# Reading a minibinder interface through its substitutions

The target is a Roadblock/LAMTOR2 domain-containing protein from a Candidatus Lokiarchaeota archaeon, possibly a single domain of it.

Target sequence: MADKDKVEQLLAEIMDQIPEVEGLIAADFDGNVLTGQTLTSMDHSKIVEETINVLYASKNLTKQIEKGDINEIRLSSDEGFTLIIFGKELIFIALTGTDAAPSLGLIVRNLSVALSQF

Starting design, a 77-residue minibinder: SPAARAINALYRAAGDTDEFVLALLRYNLELGVPERKELLAAFRPFVEEHANTPRVRRRFERAVLKMEFTIRRAEAQ

In silico complex, binder last:
């Protein structure tokens, strides 16, 4: 199991350094929340549960269109973005406002670098 | 106050709410803890004066929460 304290420290640093990020959640592929930090009160376990459902559906889609393994999911919504990034053992979920539109690539890169350590 | 002047300057320079909020939060990161607290204190009445739609109010209130987070994080270190 990945080191919760190290993951928590890395996510808090990203949350501090990137103003557009409003929440960060790390979970395993079984749906267990490892750590989570969101500016507003949210049910992190439920968010992870829904993320796993989205991942499952998305893997089926990319298989059907022959695009290989899914690497990331980006959801664009009225109030912001949801970025879902996958590693070997962990899923990172980033929640942003609409102000993140020009920096989505930077955010994904920071999360991917952090995720590669686990 | 210098904090209020900074907020107004950022507001006048921005083309929309998202640009303003992002500029404000980036400026906040350049400040030490006492100055972040002064900026937050000046921003609260700005929110009440300028949050003229529910969407703008939500954006500003999330900015307040982010500013508070950065203060707590800096104080913990």
């Amino acid at each position: 199991m990945a080191d919760k304290d190290k993951v928590e420290q890395l996510l808090a640093e990203i949350m501090d350094q990137i103003p557009e990020v409003e929440g960060l959640i790390a979970a395993d592929f079984d749906g267990n929340v490892l750590t989570g930090q969101t500016l507003t009160s949210m049910d992190h376990s439920k968010i992870v549960e829904e993320t796993i459902n989205v991942l499952y559906a998305s893997k089926n889609l990319t298989k059907q269109i022959e695009k290989g393994d899914i690497n990331e999911i980006r959801l664009s919504s009225d109030e912001g973005f949801t970025l879902i990034i996958f590693g070997k053992e962990l899923i990172f979920i980033a929640l942003t406002g609409t102000d993140a539109a020009p920096s989505l690539g930077l955010i994904v890169r920071n999360l991917s670098v952090a995720l590669s350590q686990f | 106050s210098p904090a209020a002047r900074a907020i107004n300057a950022l507001y006048r320079a921005a083309g929309d709410t998202d640009e303003f909020v992002l500029a404000l939060l980036r400026y906040n990161l350049e400040l030490g803890v006492p100055e972040r607290k002064e900026l937050l204190a000046a921003f609260r009445p700005f929110v009440e004066e300028h949050a003229n739609t529910p969407r703008v109010r939500r954006r500003f209130e999330r900015a307040v929460l982010k500013m508070e987070f950065t203060i707590r994080r800096a104080e913990a270190q």

Every structure and outcome here comes from computation, and none from experiment.

The site includes a target helix bearing Ala12, Glu13, Met15, Asp16 and Gln17, the following loop from Ile18 to Val21, and Glu22 on a strand. The target's Gln37, Leu39 and Asp99 lie nearby. The binder faces this largely acidic surface mainly with helices 2 and 4. Each trial modifies the template, meaning the best design so far, and is compared with it.

## Trial 1: leucine 29 to lysine

Changing leucine 29 to lysine may leave the binder about as potent as the template. On helix 2, leucine rests against the target's Pro19, whereas lysine lies along Gln17 and hydrogen-bonds to its backbone. A polar contact replaces a nonpolar one, apparently an even trade, and the template stays.

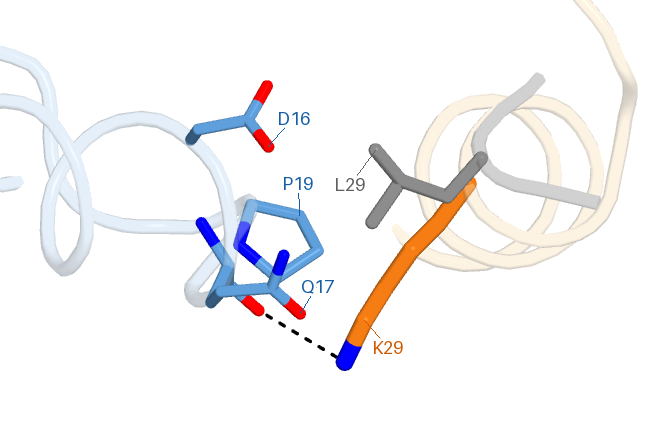
Leucine 29 to lysine near the target's Asp16, Gln17 and Pro19, with the old side chain gray, the new one orange and target residues blue. Here and below, any dashes link polar atoms that lie close in one sampled model; some don't hold up in repeat predictions, and the text doesn't count them.

## Trial 2: phenylalanine 69 to tyrosine

For phenylalanine 69 to tyrosine, the predicted verdict is an improved binder. This helix 4 ring keeps its contacts with the target's Met15 and Asp16, now reaches Leu39, and forms hydrogen bonds to Gln37 and the Ala12 backbone. The added hydroxyl probably helps because it finds polar partners while the ring still packs. Tyr69 joins the template.

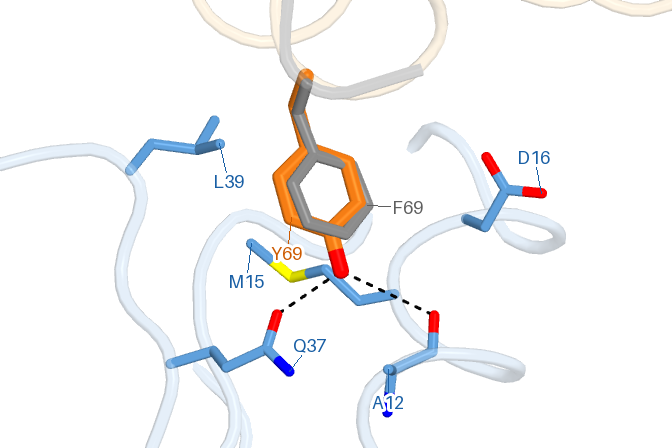
Phenylalanine 69 to tyrosine, with the target's Ala12, Met15, Asp16, Gln37 and Leu39.

## Trial 3: proline 2 to arginine

With proline 2 changed to arginine, modelled binding holds steady. Neither side chain makes lasting contact with the target from this spot on helix 1, so the new charge presumably has nothing to act on. Proline stays.

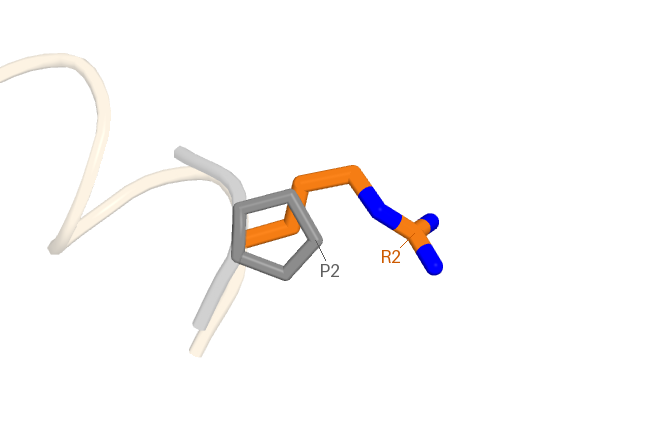
Proline 2 to arginine, with no target residue close enough to draw.

## Trial 4: arginine 62 to histidine

Changing arginine 62 to histidine is expected to make the binder less potent. In the template, this helix 4 arginine only grazes the target's Glu22, Leu39 and Thr40, while histidine touches and hydrogen-bonds to Glu22. The contacts alone do not explain the decline, though histidine is mostly neutral and this acidic patch may prefer a positive charge. Arginine stays.

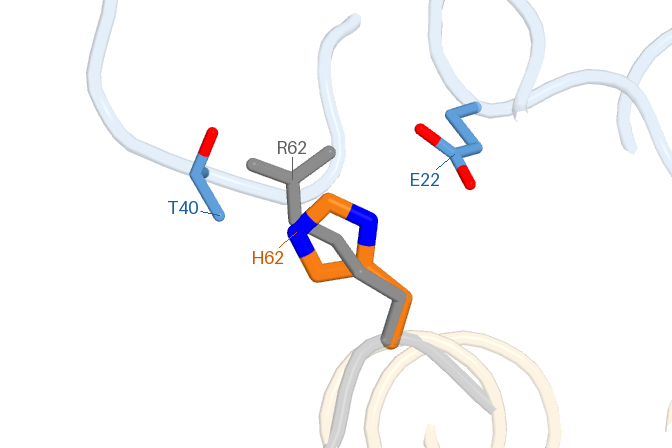
Arginine 62 to histidine beside the target's Glu22 and Thr40.

## Trial 5: threonine 70 to methionine, arginine 73 to tyrosine

For threonine 70 to methionine together with arginine 73 to tyrosine, the computed verdict is an improved binder. Both sit on helix 4. Tyrosine gives up arginine's salt bridge to the target's Glu13 but lies across Ala12, Glu13 and Asp16. Methionine, like threonine, only brushes Asp16. Elsewhere, the binder's Leu29 shifts from the target's Pro19 to Asp16. This trial cannot divide the credit, and both substitutions are carried forward.

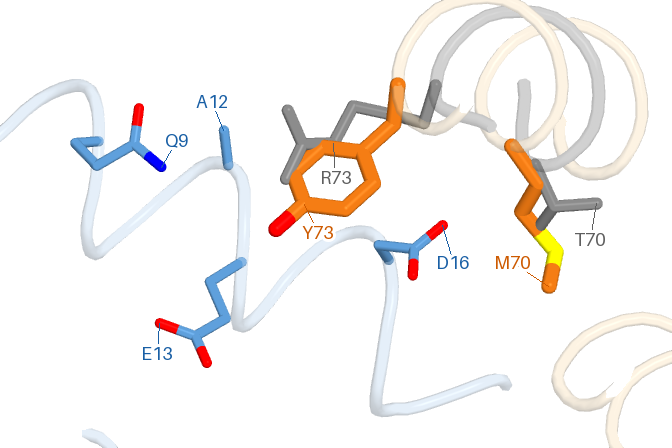
Threonine 70 to methionine and arginine 73 to tyrosine, with the target's Gln9, Ala12, Glu13 and Asp16.

## Trial 6: leucine 22 to phenylalanine, tyrosine 73 to leucine

With leucine 22 changed to phenylalanine and tyrosine 73 to leucine, predicted binding deteriorates sharply. On helix 2, phenylalanine keeps the target's Glu20 but exchanges Pro19 and Asp99 for Pro102. Leu73 reaches only Asp16, leaving Ala12 and Glu13, and the binder's Arg36 loses its salt bridge to Asp16. Either substitution could be responsible, and neither is kept.

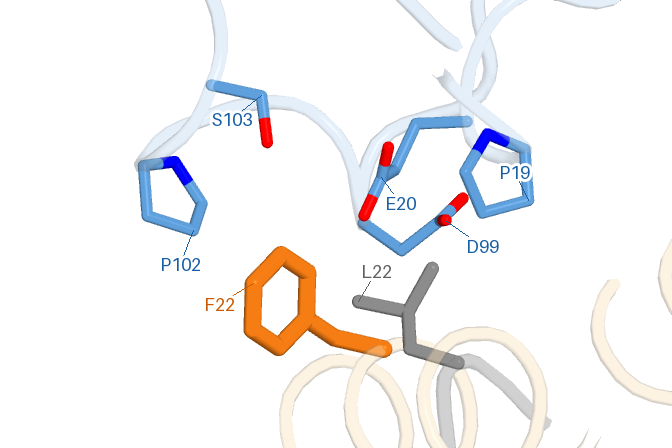
Leucine 22 to phenylalanine, with the target's Pro19, Glu20, Asp99, Pro102 and Ser103.

## Trial 7: leucine 65 to isoleucine

Changing leucine 65 to isoleucine may render the binder less potent. Both isomers meet the target's Leu39 from helix 4, but the binder's Leu22 now loses the target's Pro19. Isoleucine branches closer to the backbone, which could slightly alter how the binder sits. Leucine stays.

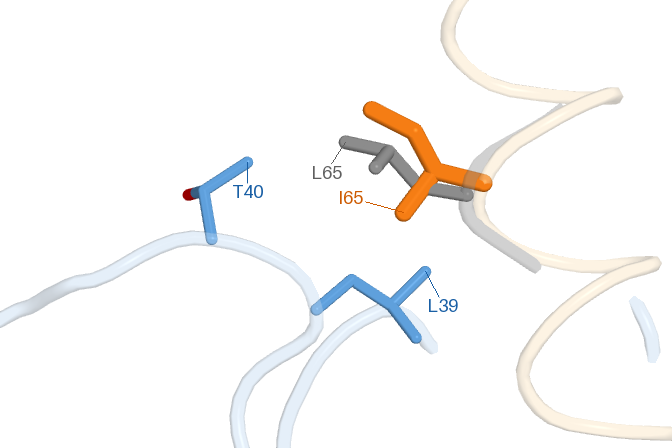
Leucine 65 to isoleucine near the target's Leu39 and Thr40.

## Trial 8: leucine 65 to tyrosine

For leucine 65 to tyrosine, the predicted verdict is an impaired binder. The ring keeps the target's Leu39 and adds Thr40, so lost packing is not the explanation. Taken with isoleucine, this suggests that leucine's particular shape suits the spot. The template is unchanged.

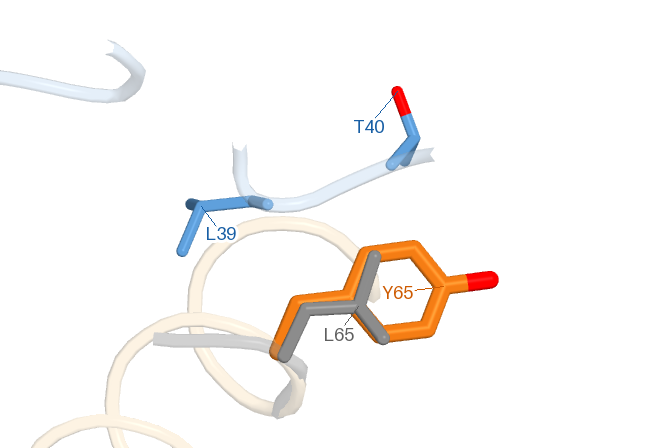
Leucine 65 to tyrosine near the target's Leu39 and Thr40.

## Trial 9: leucine 29 to lysine

With leucine 29 changed to lysine on the present template, modelled binding improves greatly. Leucine now rests against the target's Asp16 and Gln17, and lysine instead lies along Gln17 and hydrogen-bonds to it. The binder's Met70 also settles against Asp16, and its Gln77 hydrogen-bonds to the target's Gln9.

In trial 1, the same substitution cost a contact with Pro19. Here leucine has already left that proline for polar surroundings, which may explain the different result. Lys29 joins the template.

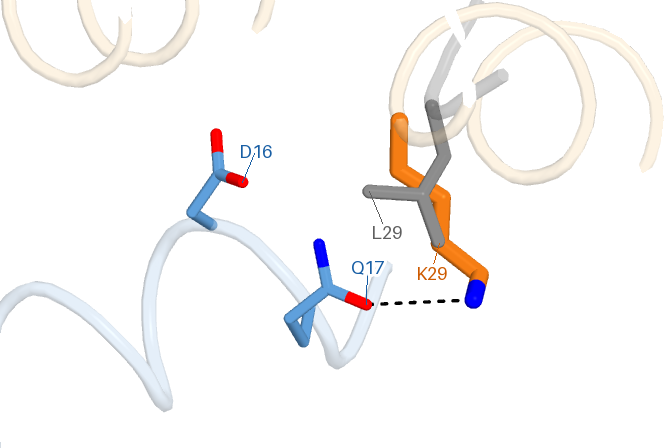
Leucine 29 to lysine beside the target's Asp16 and Gln17.

## Trial 10: methionine 70 to threonine

Returning methionine 70 to threonine is expected to make the binder far less potent. Threonine hardly reaches the target's Asp16, and the binder's Gln77 loses its bond to the target's Gln9. This isolates one substitution from trial 5 and suggests that methionine's reach matters in the present template. Methionine stays.

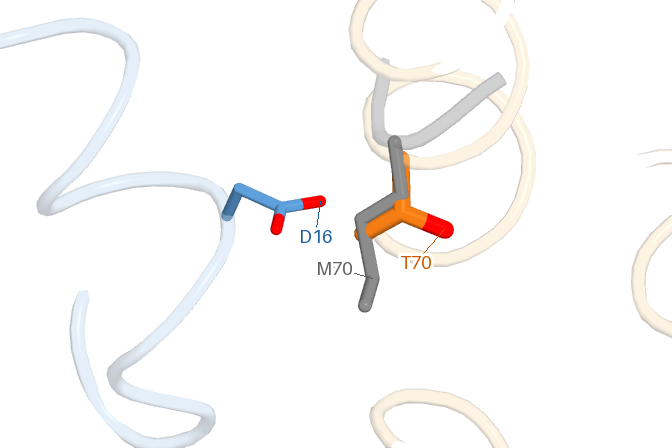
Methionine 70 to threonine beside the target's Asp16.

## Trial 11: methionine 70 to isoleucine

For methionine 70 to isoleucine, the computed verdict is an impaired binder. Isoleucine only skims the target's Asp16, and the binder's Leu22 parts from the target's Pro19 and Asp99. Being nonpolar seems insufficient without methionine's long, flexible chain, so the template stands.

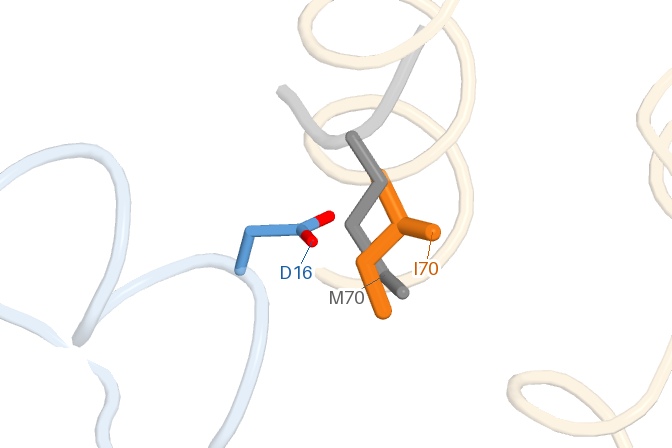
Methionine 70 to isoleucine beside the target's Asp16.

## Trial 12: lysine 29 to serine

With lysine 29 changed to serine, predicted binding deteriorates. Serine touches the target's Asp16 but loses both the packing and the hydrogen bond at Gln17. The binder's Arg26 also loses its salt bridge to the target's Glu20. Polarity probably needs length or charge to be useful here, and lysine stays.

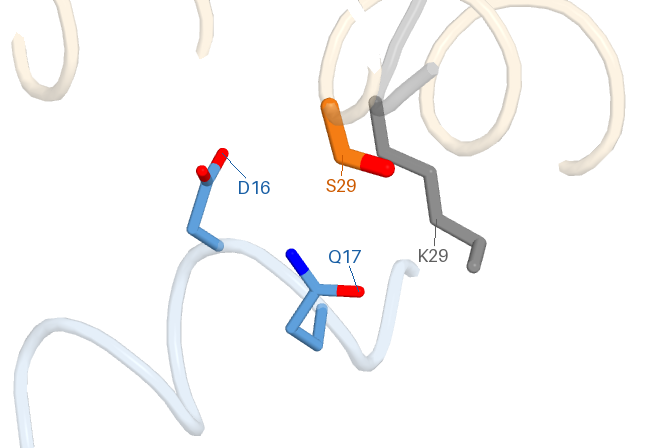
Lysine 29 to serine beside the target's Asp16 and Gln17.

## Trial 13: arginine 62 to leucine, lysine 66 to serine

Changing arginine 62 to leucine and lysine 66 to serine may render the binder far less potent. In the template, Arg62 forms a salt bridge with the target's Glu22. Lys66, a turn further along helix 4, hydrogen-bonds to the backbone of the target's Met15, Ile18 and Val21 while resting against Pro19 and Leu39.

The variant cannot be placed reliably on the target, so its contacts are unknown. Removing these positive charges plausibly loosens the interface, but the effects cannot be separated. Neither substitution is kept.

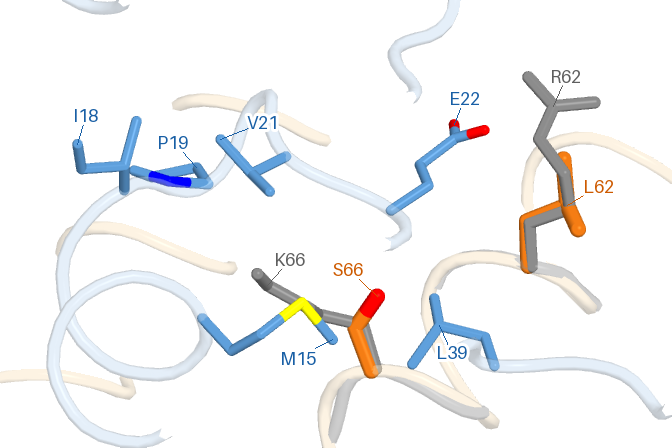
Arginine 62 to leucine and lysine 66 to serine, laid onto the template's pose, with the target's Met15, Ile18, Pro19, Val21, Glu22 and Leu39.

## Trial 14: arginine 58 to lysine

For arginine 58 to lysine, the predicted verdict is an equivalent binder. On helix 4, the template's arginine has no stable target partner, whereas lysine forms a salt bridge with the target's Glu79. Salt bridges at an interface's edge compete with water and often add little, which may apply here. Arginine stays.

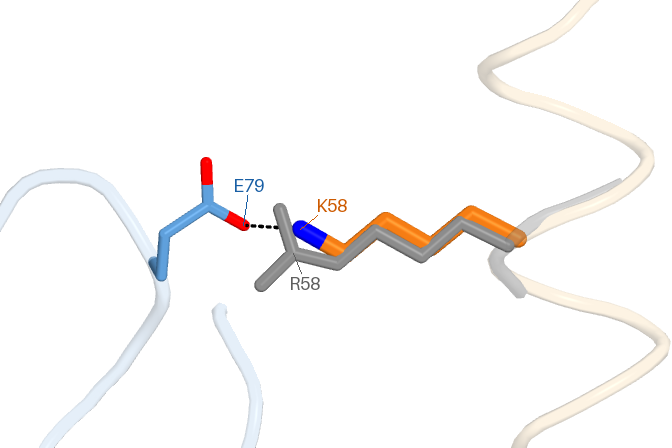
Arginine 58 to lysine near the target's Glu79.

## Trial 15: methionine 70 to serine

With methionine 70 changed to serine, modelled binding deteriorates steeply. Serine scarcely meets the target's Asp16, and the binder's Leu22 loses the target's Asp99. Like threonine and isoleucine, serine appears too short to fill this space. Methionine stays.

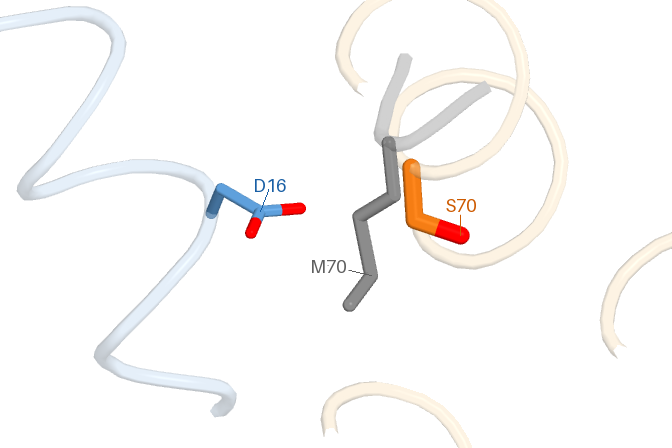
Methionine 70 to serine beside the target's Asp16.

## Trial 16: lysine 66 to arginine

Changing lysine 66 to arginine is expected to make the binder far less potent. Arginine forms salt bridges with the target's Glu22 and Asp99 and hydrogen-bonds to the Glu20 backbone. However, it abandons Pro19 and the backbone of Met15, Ile18 and Val21, and the binder's Arg59 loses its own bridge to Asp99. Lysine's compact ammonium group probably fits among those backbone carbonyls as a broad guanidinium cannot. Lysine stays.

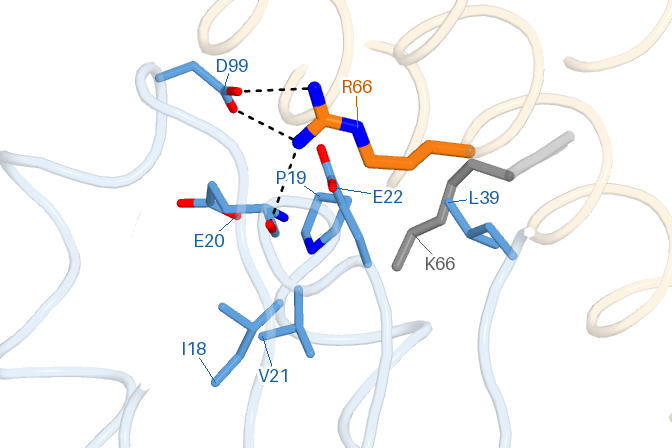
Lysine 66 to arginine, with the target's Ile18, Pro19, Glu20, Val21, Glu22, Leu39 and Asp99.

## Trial 17: leucine 22 to asparagine, leucine 65 to isoleucine

For leucine 22 to asparagine with leucine 65 to isoleucine, the computed verdict is a badly impaired binder. Asparagine makes only faint contact with the target's Pro19, Glu20 and Asp99, and isoleucine loosens at Leu39. Isoleucine alone did less harm on an earlier template, so losing leucine's nonpolar bulk at position 22 may add to the cost. Both leucines stay.

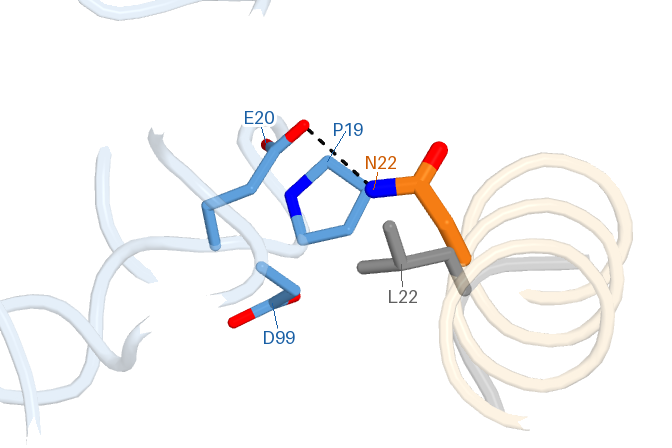
Leucine 22 to asparagine, with the target's Pro19, Glu20 and Asp99.

## Trial 18: tyrosine 73 to arginine

With tyrosine 73 returned to arginine, predicted binding deteriorates sharply. Arginine touches the target's Ala12 and Asp16 but not Glu13, and the binder's Arg36 loses its salt bridge to Asp16. This isolates the other substitution from trial 5. Despite the nearby acids, a broad ring seems to suit this helix face better than a positive charge. Tyrosine stays.

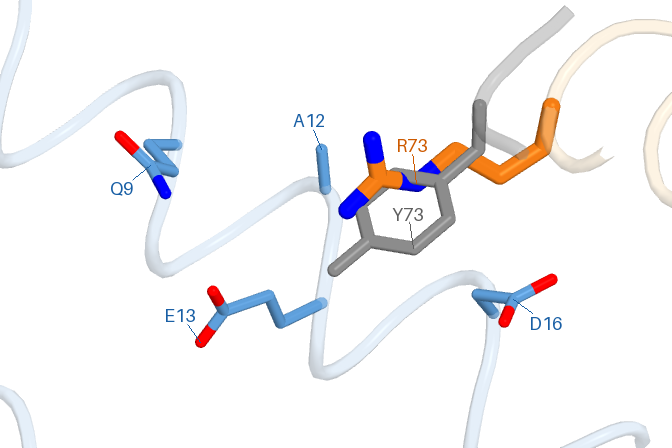
Tyrosine 73 to arginine, with the target's Gln9, Ala12, Glu13 and Asp16.

## The final design

The best design is the one from trial 9, carrying Lys29, Tyr69, Met70 and Tyr73. It is predicted to bind far better than the start, and its interface is modelled with confidence.

Final sequence: SPAARAINALYRAAGDTDEFVLALLRYNKELGVPERKELLAAFRPFVEEHANTPRVRRRFERAVLKMEYMIRYAEAQ

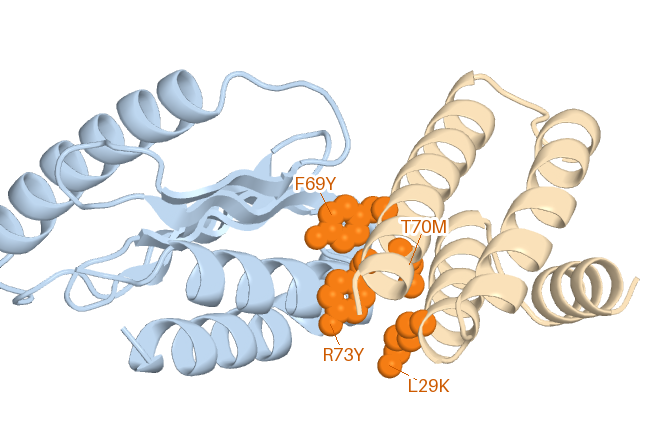
The final complex, with the target pale blue, the binder pale orange and side chains that differ from the start as orange spheres.

## What this target wants from a binder

Along the target's helix, the predictions favor long or aromatic binder side chains: Tyr69 for packing and a hydrogen bond to Gln37, Met70 against Asp16, and Tyr73 across Ala12, Glu13 and Asp16. Once these are present, they favor Lys29 reaching the target's Gln17.

Around the target's loop, they favor lysine specifically at binder position 66, bonded to the backbone, and arginine at 62 near the target's Glu22. The binder's Leu65 suits the target's Leu39. Its Leu22 appears to suit Pro19, although it was changed only alongside other residues. The substitutions tried at binder positions 2 and 58 make little predicted difference.

The predictions argue against shorter side chains at 70, serine at 29, histidine at 62, isoleucine or tyrosine at 65, and arginine at 66 or 73. On this acidic surface, they favor positive charge where its shape fits, and a new salt bridge is no guarantee of a gain.